Fitting a nanobody to a charged helical face of a YlxR domain

A helical surface with an exposed tryptophan among acidic side chains and lysines poses an awkward chemical problem. A binder has to cover the greasy ring while compensating every charged group that it takes away from water. Here the target is a YlxR domain-containing protein from Cyanophyceae, and the binder is a nanobody of 121 residues. All the structures and binding effects that follow come from computation, with nothing measured.

Target sequence: MKTNYRRCLSCRRIAPKSEFLRIIRVHPSKTIQLDQGMGRSAYVCPCASCLKTAQHKNRLGRALKVKIPDDIYDQLWERVKNVS

Starting nanobody: QVQLVESGGGSVQAGGSLRLSCAASGYIDSIFAMAWFRQAPGKGDERVAVIYIIFNVTNYADSVKGRFTISQDNAKNTVYLQMNSLKPEDTALYYCASGDRIRPGVLERNWGQGTQVTVSS

Co-folded model of the target and the binder:
Amino acid sequence: MKTNYRRCLSCRRIAPKSEFLRIIRVHPSKTIQLDQGMGRSAYVCPCASCLKTAQHKNRLGRALKVKIPDDIYDQLWERVKNVS
Amino acid sequence: QVQLVESGGGSVQAGGSLRLSCAASGYIDSIFAMAWFRQAPGKGDERVAVIYIIFNVTNYADSVKGRFTISQDNAKNTVYLQMNSLKPEDTALYYCASGDRIRPGVLERNWGQGTQVTVSS
Repeated sequence: MKTNYRRCLSCRRIAPKSEFLRIIRVHPSKTIQLDQGMGRSAYVCPCASCLKTAQHKNRLGRALKVKIPDDIYDQLWERVKNVS
Repeated sequence: QVQLVESGGGSVQAGGSLRLSCAASGYIDSIFAMAWFRQAPGKGDERVAVIYIIFNVTNYADSVKGRFTISQDNAKNTVYLQMNSLKPEDTALYYCASGDRIRPGVLERNWGQGTQVTVSS
């Protein structure tokens, strides 16, 4: 994979990482945050179908190896609303 | 401000069903999400269901998935929780919350007073 390219957790599309929502489990605290931080990361297209799949199938939790707080999903849905 | 009024609670035998309602009034045009929470005696709050109003997308806690259904009627500004196959462990005070704008990490919420659901063996 090219250096700055990532794959959507839901639809598997490959694109520059700037095109995705980024979710980070921050090392070493293991807190979850959006956009910036050092730690394990997952990427999702900023669209309703991809976010729905990621949440419904718990793909974020599996990718980050942690339970994703409800408020993180709420923030992600607000991001998708604002992009539309 | 948003005002929320829950109704539909009561007592039911295990295996039974109830339908809760949450009617919203006030600044309802700003509501982004609505959710149902429950609090059992001696336990913290659990979010059992959420609906993202604009998207009509729903999600559930693992403890109720497949048994509970959240839905909306935008004409009535009301959200419902259909609870089927009820178990004694579903006994709790159920209340709804709305988020008209979400700050990082937290739903900014208005809360109802709640409606009691009691499930007997």

Numbering runs sequentially along each chain, with no antibody scheme. The nanobody's CDR2 lays Y52, F55 and V57 against target W77, with I54 on target K81 and N59 on target Q55. F32 in CDR1 and I102 in CDR3 add packing, while framework R47 forms salt bridges with target D70 and D74. Each design is compared with the template, the best sequence so far.

The first design combines F to Y at position 32, I to R at 54, I to Y at 102 and G to I at 105. Predicted affinity worsens. The pose shifts, and of target W77, E78 and K81, position 32 keeps only E78. R54 trades target K81 for N82, Y102 loses target D74 and Q75, and I105 only grazes D74. No one mutation can be singled out.

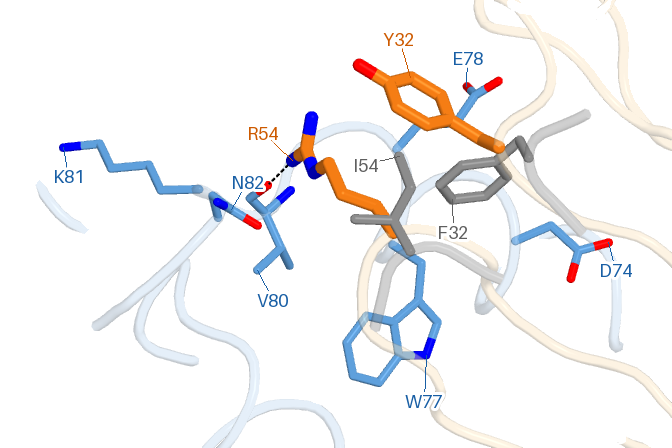
F to Y at 32 and I to R at 54 near target W77, E78, K81 and N82, with old side chains gray, new ones orange and target residues blue. Throughout, dashed lines are the polar contacts of just the one model drawn; some don't hold up in repeat predictions, and the text doesn't count them.

After Y to N at position 52, the modelled interface is much less stable. The tyrosine packs on target D74 and W77 and hydrogen bonds to D74, whereas the variant finds no reliable pose. Asparagine is probably too short to do both jobs.

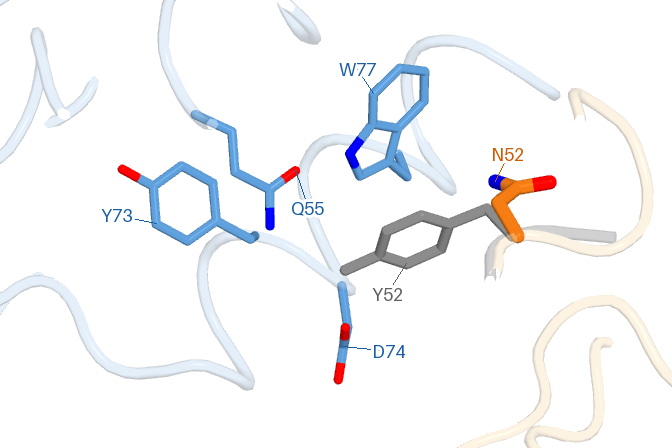
Y to N at 52, overlaid on the template's pose, with target D74 and W77.

With F to R at position 55, V to E at 57, I to Y at 102 and G to Y at 105, the predicted complex weakens sharply. No binding mode is well defined. F55 and V57 normally cover target W77, so placing two charges there may be costly, although the CDR3 mutations could contribute.

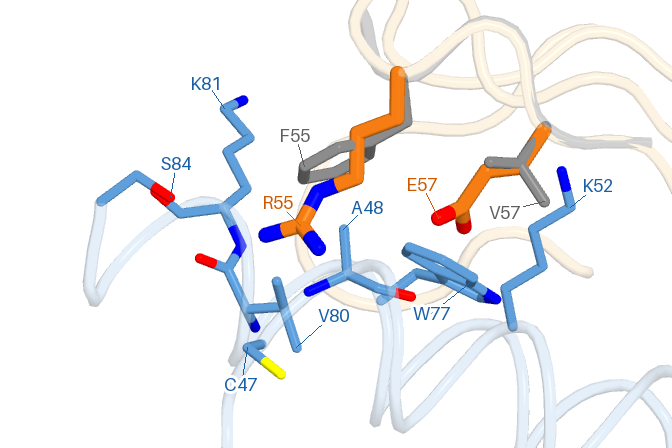
F to R at 55 and V to E at 57, overlaid on the template's pose, with target A48, K52 and W77.

If L to D is made at position 107, the binder is expected to bind about equally well. This CDR3 leucine only brushes target D74, and the aspartate makes no lasting contact, so there seems little to lose. The template keeps its leucine.

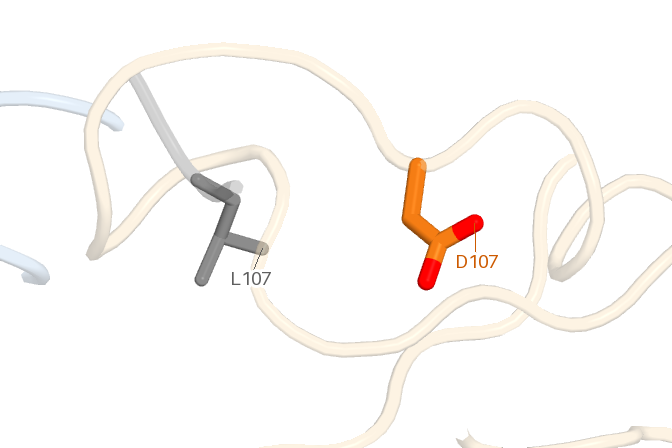
L to D at 107, with the old binder overlaid on the new pose.

Next comes Y to D at position 52. Predicted affinity falls steeply. The placement becomes uncertain, and I suspect two penalties: the ring leaves target W77, and a negative charge replaces the hydrogen bond donor facing target D74.

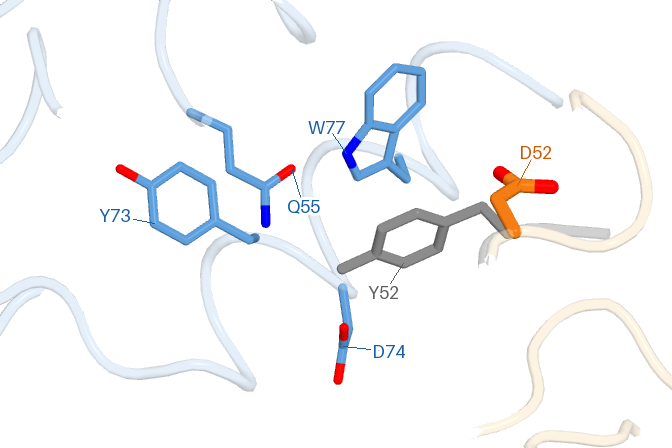
Y to D at 52, overlaid on the template's pose, with target D74 and W77.

After F to I at positions 32 and 55, I to F at 102 and R to K at 103, the computed interface is far less stable. The substitutions look conservative, yet no convincing pose emerges. Both phenylalanines lie against target W77 and K81, and isoleucines may cover them poorly, but the four effects cannot be separated.

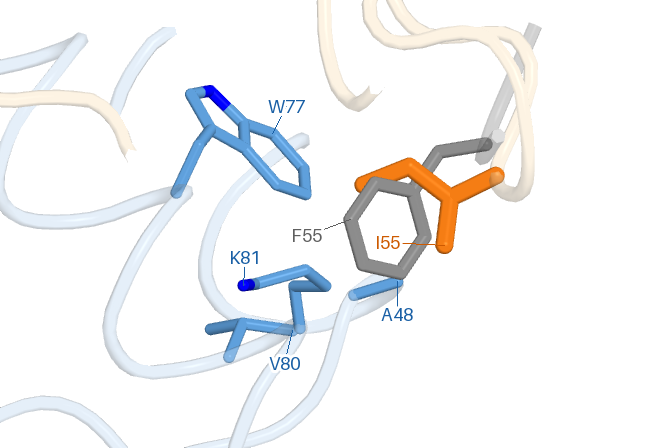
F to I at 55, with target A48, W77, V80 and K81.

Owing to I to F at position 54, the predicted complex strengthens. Both residues pack on target K81, and a flat ring may offer the lysine's methylene chain a broader surface. This becomes the template. In its model, binder F32 rests on target D74 and E78, R101 forms a salt bridge with E78, L107 packs on D74, and the T58 backbone hydrogen bonds to target H56.

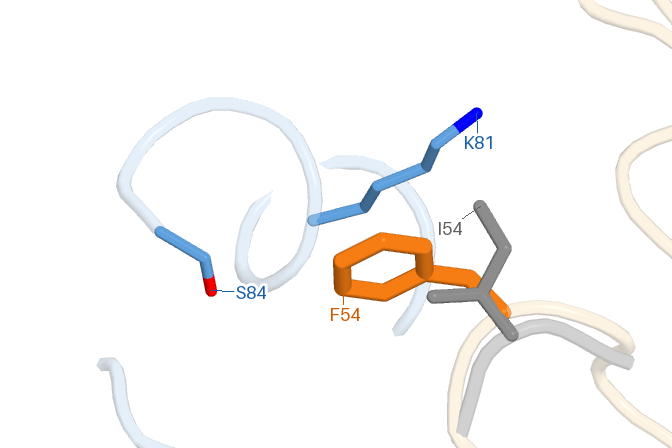
I to F at 54, with target K81 and S84.

With Y to F at position 52, the binder is expected to bind worse. The ring still meets target W77, but both the hydrogen bond and the packing with D74 disappear, and a new contact from binder L107 to target Q75 does not compensate. Since only the hydroxyl is removed, this is good evidence that it matters.

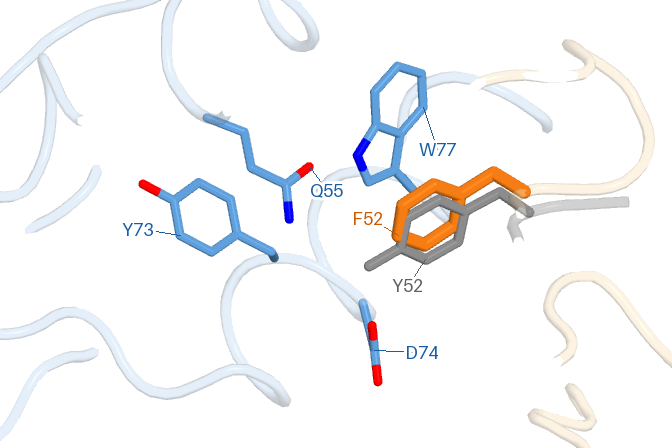
Y to F at 52, with target D74 and W77.

Now take Y to W at position 52. Predicted affinity is much lower. The indole packs on target W77 but misses D74, and binder T58 and N59 lose their contacts with target H56 and Q55. The larger ring may be prying that edge of CDR2 away.

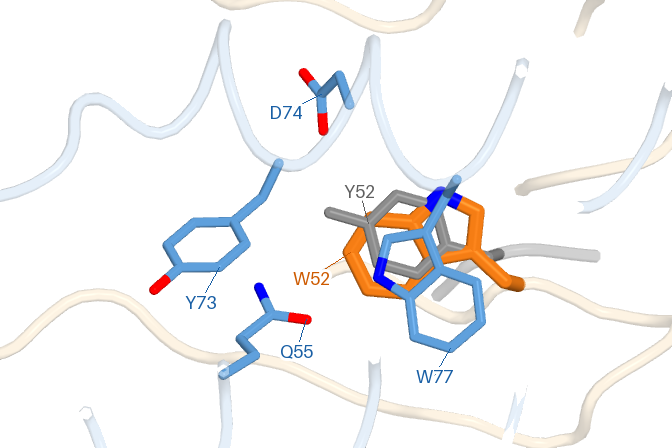
Y to W at 52, with target Q55, D74 and W77.

Following Y to H at position 52, the modelled interface is far less stable. Histidine offers a ring and a donor, yet the binder has no dependable placement. Presumably it cannot reach target D74 as the tyrosine hydroxyl does.

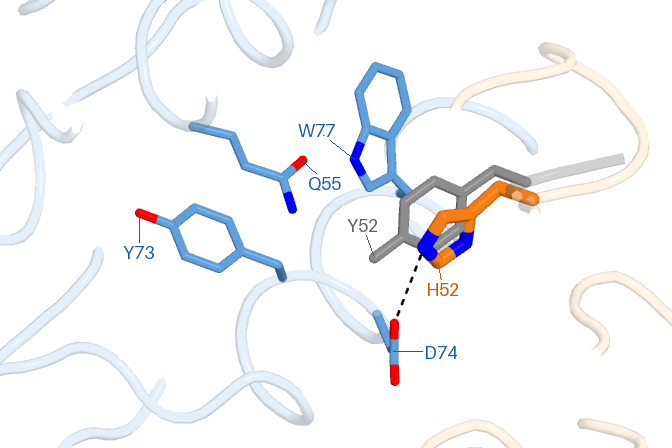
Y to H at 52, with target D74 and W77.

Owing to F to M at position 32, Y to S at 52, R to Y at 101 and L to F at 107 together, the predicted complex weakens greatly. The pose is unresolved. Losing the tyrosine could be enough, and the binder also gives up the charge with which R101 pairs with target E78.

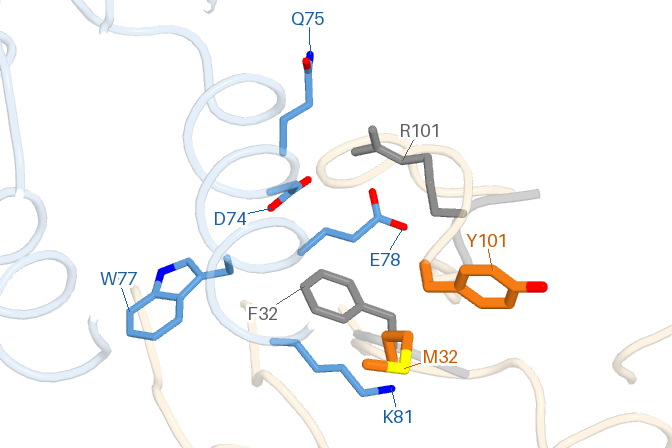
R to Y at 101 and F to M at 32, overlaid on the template's pose, with target D74 and E78.

If F to R is made at position 54, the binder is expected to bind much worse. Packing on target K81 gives way to a hydrogen bond with its backbone, and the pose shifts. Binder R103 gains a salt bridge to target D71, but R47 and N59 lose their packing on target D70 and Q55. A positive charge beside the lysine is a likely cause.

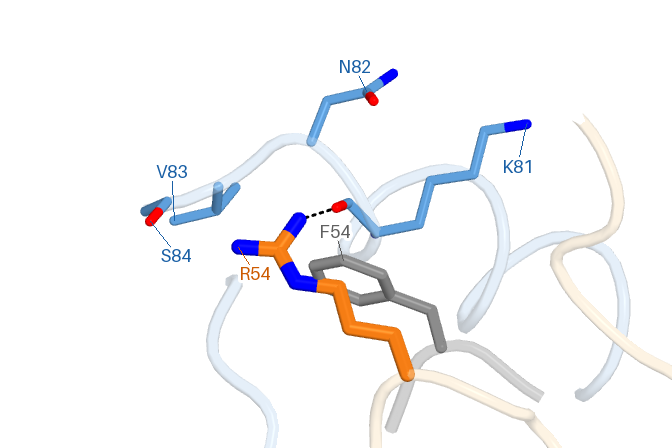
F to R at 54, with target K81 and N82.

The next mutation is N to K at position 59. Predicted affinity drops. Both side chains pack on target Q55, so the contacts leave the loss unexplained.

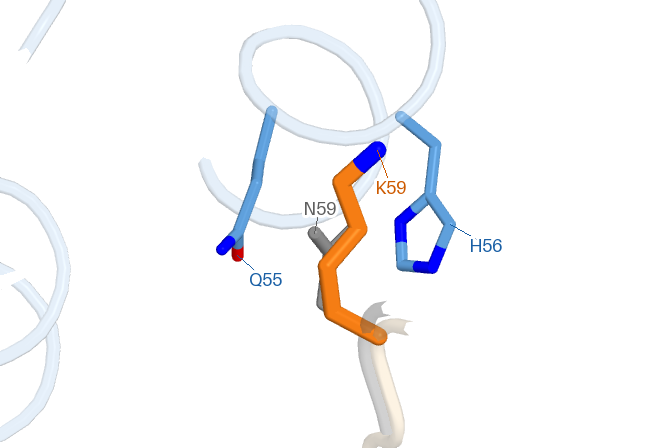
N to K at 59, with target Q55 and H56.

After F to Y at position 32, V to T at 50, Y to H at 52 and L to V at 107, the computed interface is much less stable. All four original residues touch target D74, V50 only lightly, and the variant has no trustworthy pose. Histidine at 52 does comparable damage alone, so we learn little about its companions.

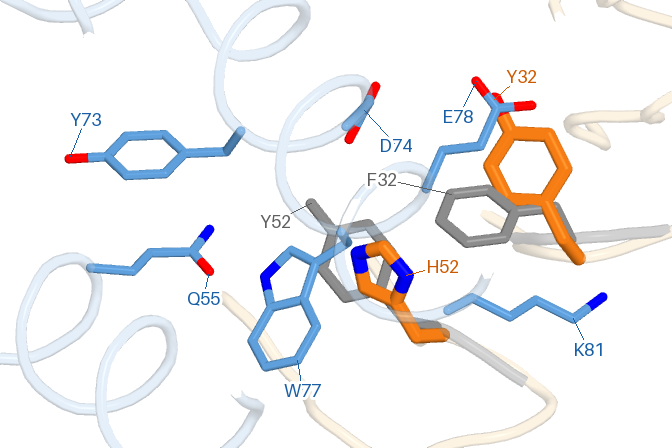
Y to H at 52 and F to Y at 32, overlaid on the template's pose, with target D74, W77 and E78.

Owing to F to Y at position 55, the predicted complex weakens considerably. The ring keeps target A48, W77 and V80 and gains hydrogen bonds to S84 and the V80 backbone, but it stops packing on K81. Those bonds may not repay the cost of taking a hydroxyl out of water and into a largely nonpolar niche.

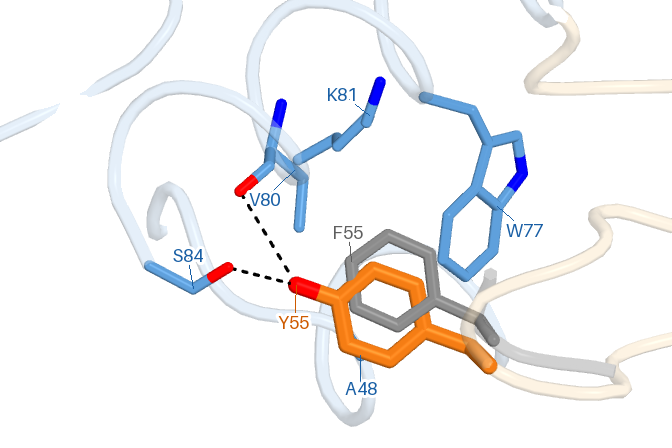
F to Y at 55, with target A48, W77, V80, K81 and S84.

With Y to T at position 52, the binder is expected to bind far worse. No clear pose survives. Threonine has a hydroxyl, but so close to the backbone that it probably cannot reach target D74, and it has no ring for W77.

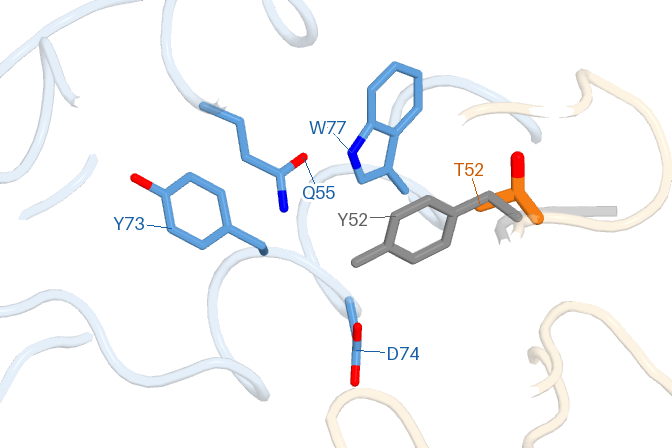
Y to T at 52, overlaid on the template's pose, with target D74 and W77.

Then comes F to V at position 32. Predicted affinity improves. The valine keeps target E78 and releases D74, while binder Y52 gains a hydrogen bond to target Q55 and L107 gains packing on target Q75 and E78. The smaller side chain may let its neighbours settle closer. V32 joins F54 in the template.

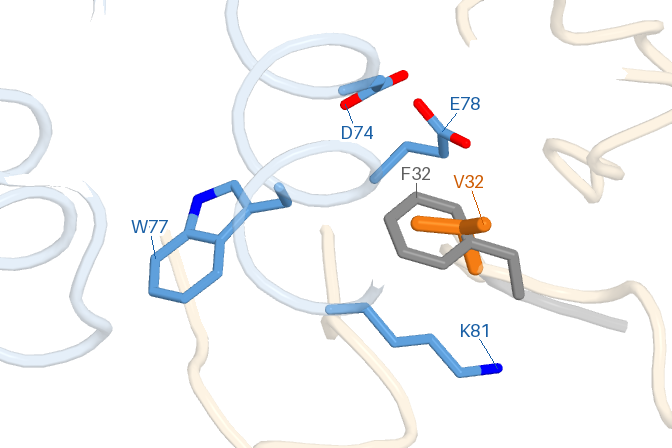
F to V at 32, with target D74, W77, E78 and K81.

After V to L at position 32, A to S at 33, F to E at 54 and G to L at 99, the modelled interface is more stable. E54 replaces packing on target K81 with a salt bridge, and binder L32 and R101 also reach that lysine. L99 packs on target D74, where glycine made no regular contact, while S33, like the alanine, only skims it. Binder Y52 loses its bond to target Q55, and L107 leaves target D74 and Q75. Charge pairing at 54 would fit the arginine result, but the credit belongs to the set, and all four enter the template.

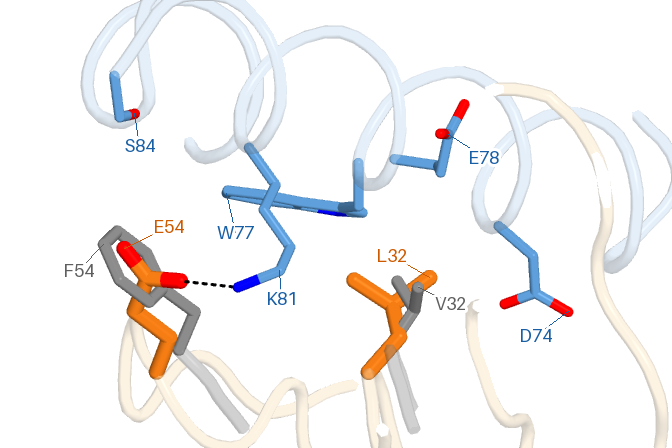
V to L at 32 and F to E at 54, with target E78 and K81.

With V to E at position 57, T to H at 58, L to H at 99 and L to Y at 107, the predicted complex weakens severely. Its pose is no longer certain. The glutamate puts a charge where valine packs on target K52 and W77, and the replaced leucines had covered target D74 and E78. Any of these could matter, as could disturbing the backbone bond from position 58 to target H56.

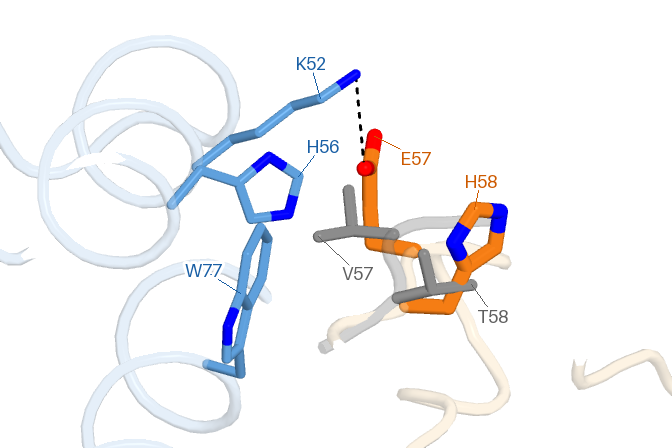
V to E at 57 and T to H at 58, with target K52, H56 and W77.

The best design overall therefore differs from the start by F to L at position 32, A to S at 33, I to E at 54 and G to L at 99. Its interface is confidently modelled, and it is predicted to bind far better than the starting nanobody.

Final nanobody: QVQLVESGGGSVQAGGSLRLSCAASGYIDSILSMAWFRQAPGKGDERVAVIYIEFNVTNYADSVKGRFTISQDNAKNTVYLQMNSLKPEDTALYYCASLDRIRPGVLERNWGQGTQVTVSS

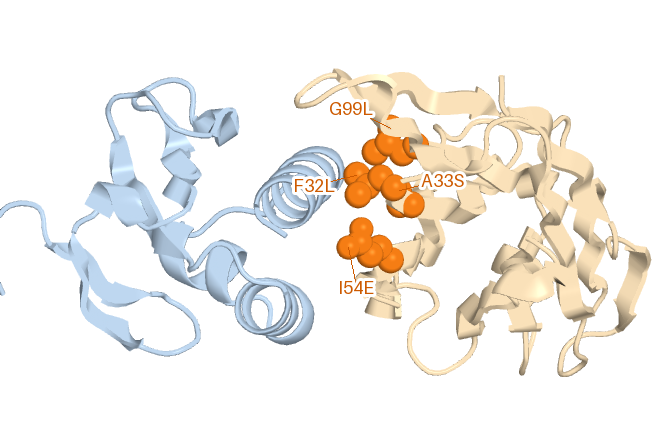
The final complex, with the target pale blue, the binder pale orange and side chains that differ from the start as orange spheres.

What the predictions favor is nonpolar cover over target W77, surrounded by matched charges. Binder position 52 wants tyrosine, which spans target W77 and D74 as no tested substitute does. Position 55 favors phenylalanine against target A48, W77, V80 and K81, with V57 alongside. Facing target K81, position 54 does well with phenylalanine or, as part of a set, glutamate. Position 32 accepts valine or, in that same set, leucine, which also comes with L99 against target D74.

Around this core, the final model pairs binder R47 with target D70 and D74, R109 with D74, and R101 with E78, although none of these arginines is tested alone. The predictions argue against replacing Y52, adding a hydroxyl at 55, or placing a positive charge at 54 or 59. Glutamate at 57 is suspect too, though it appears only alongside other mutations.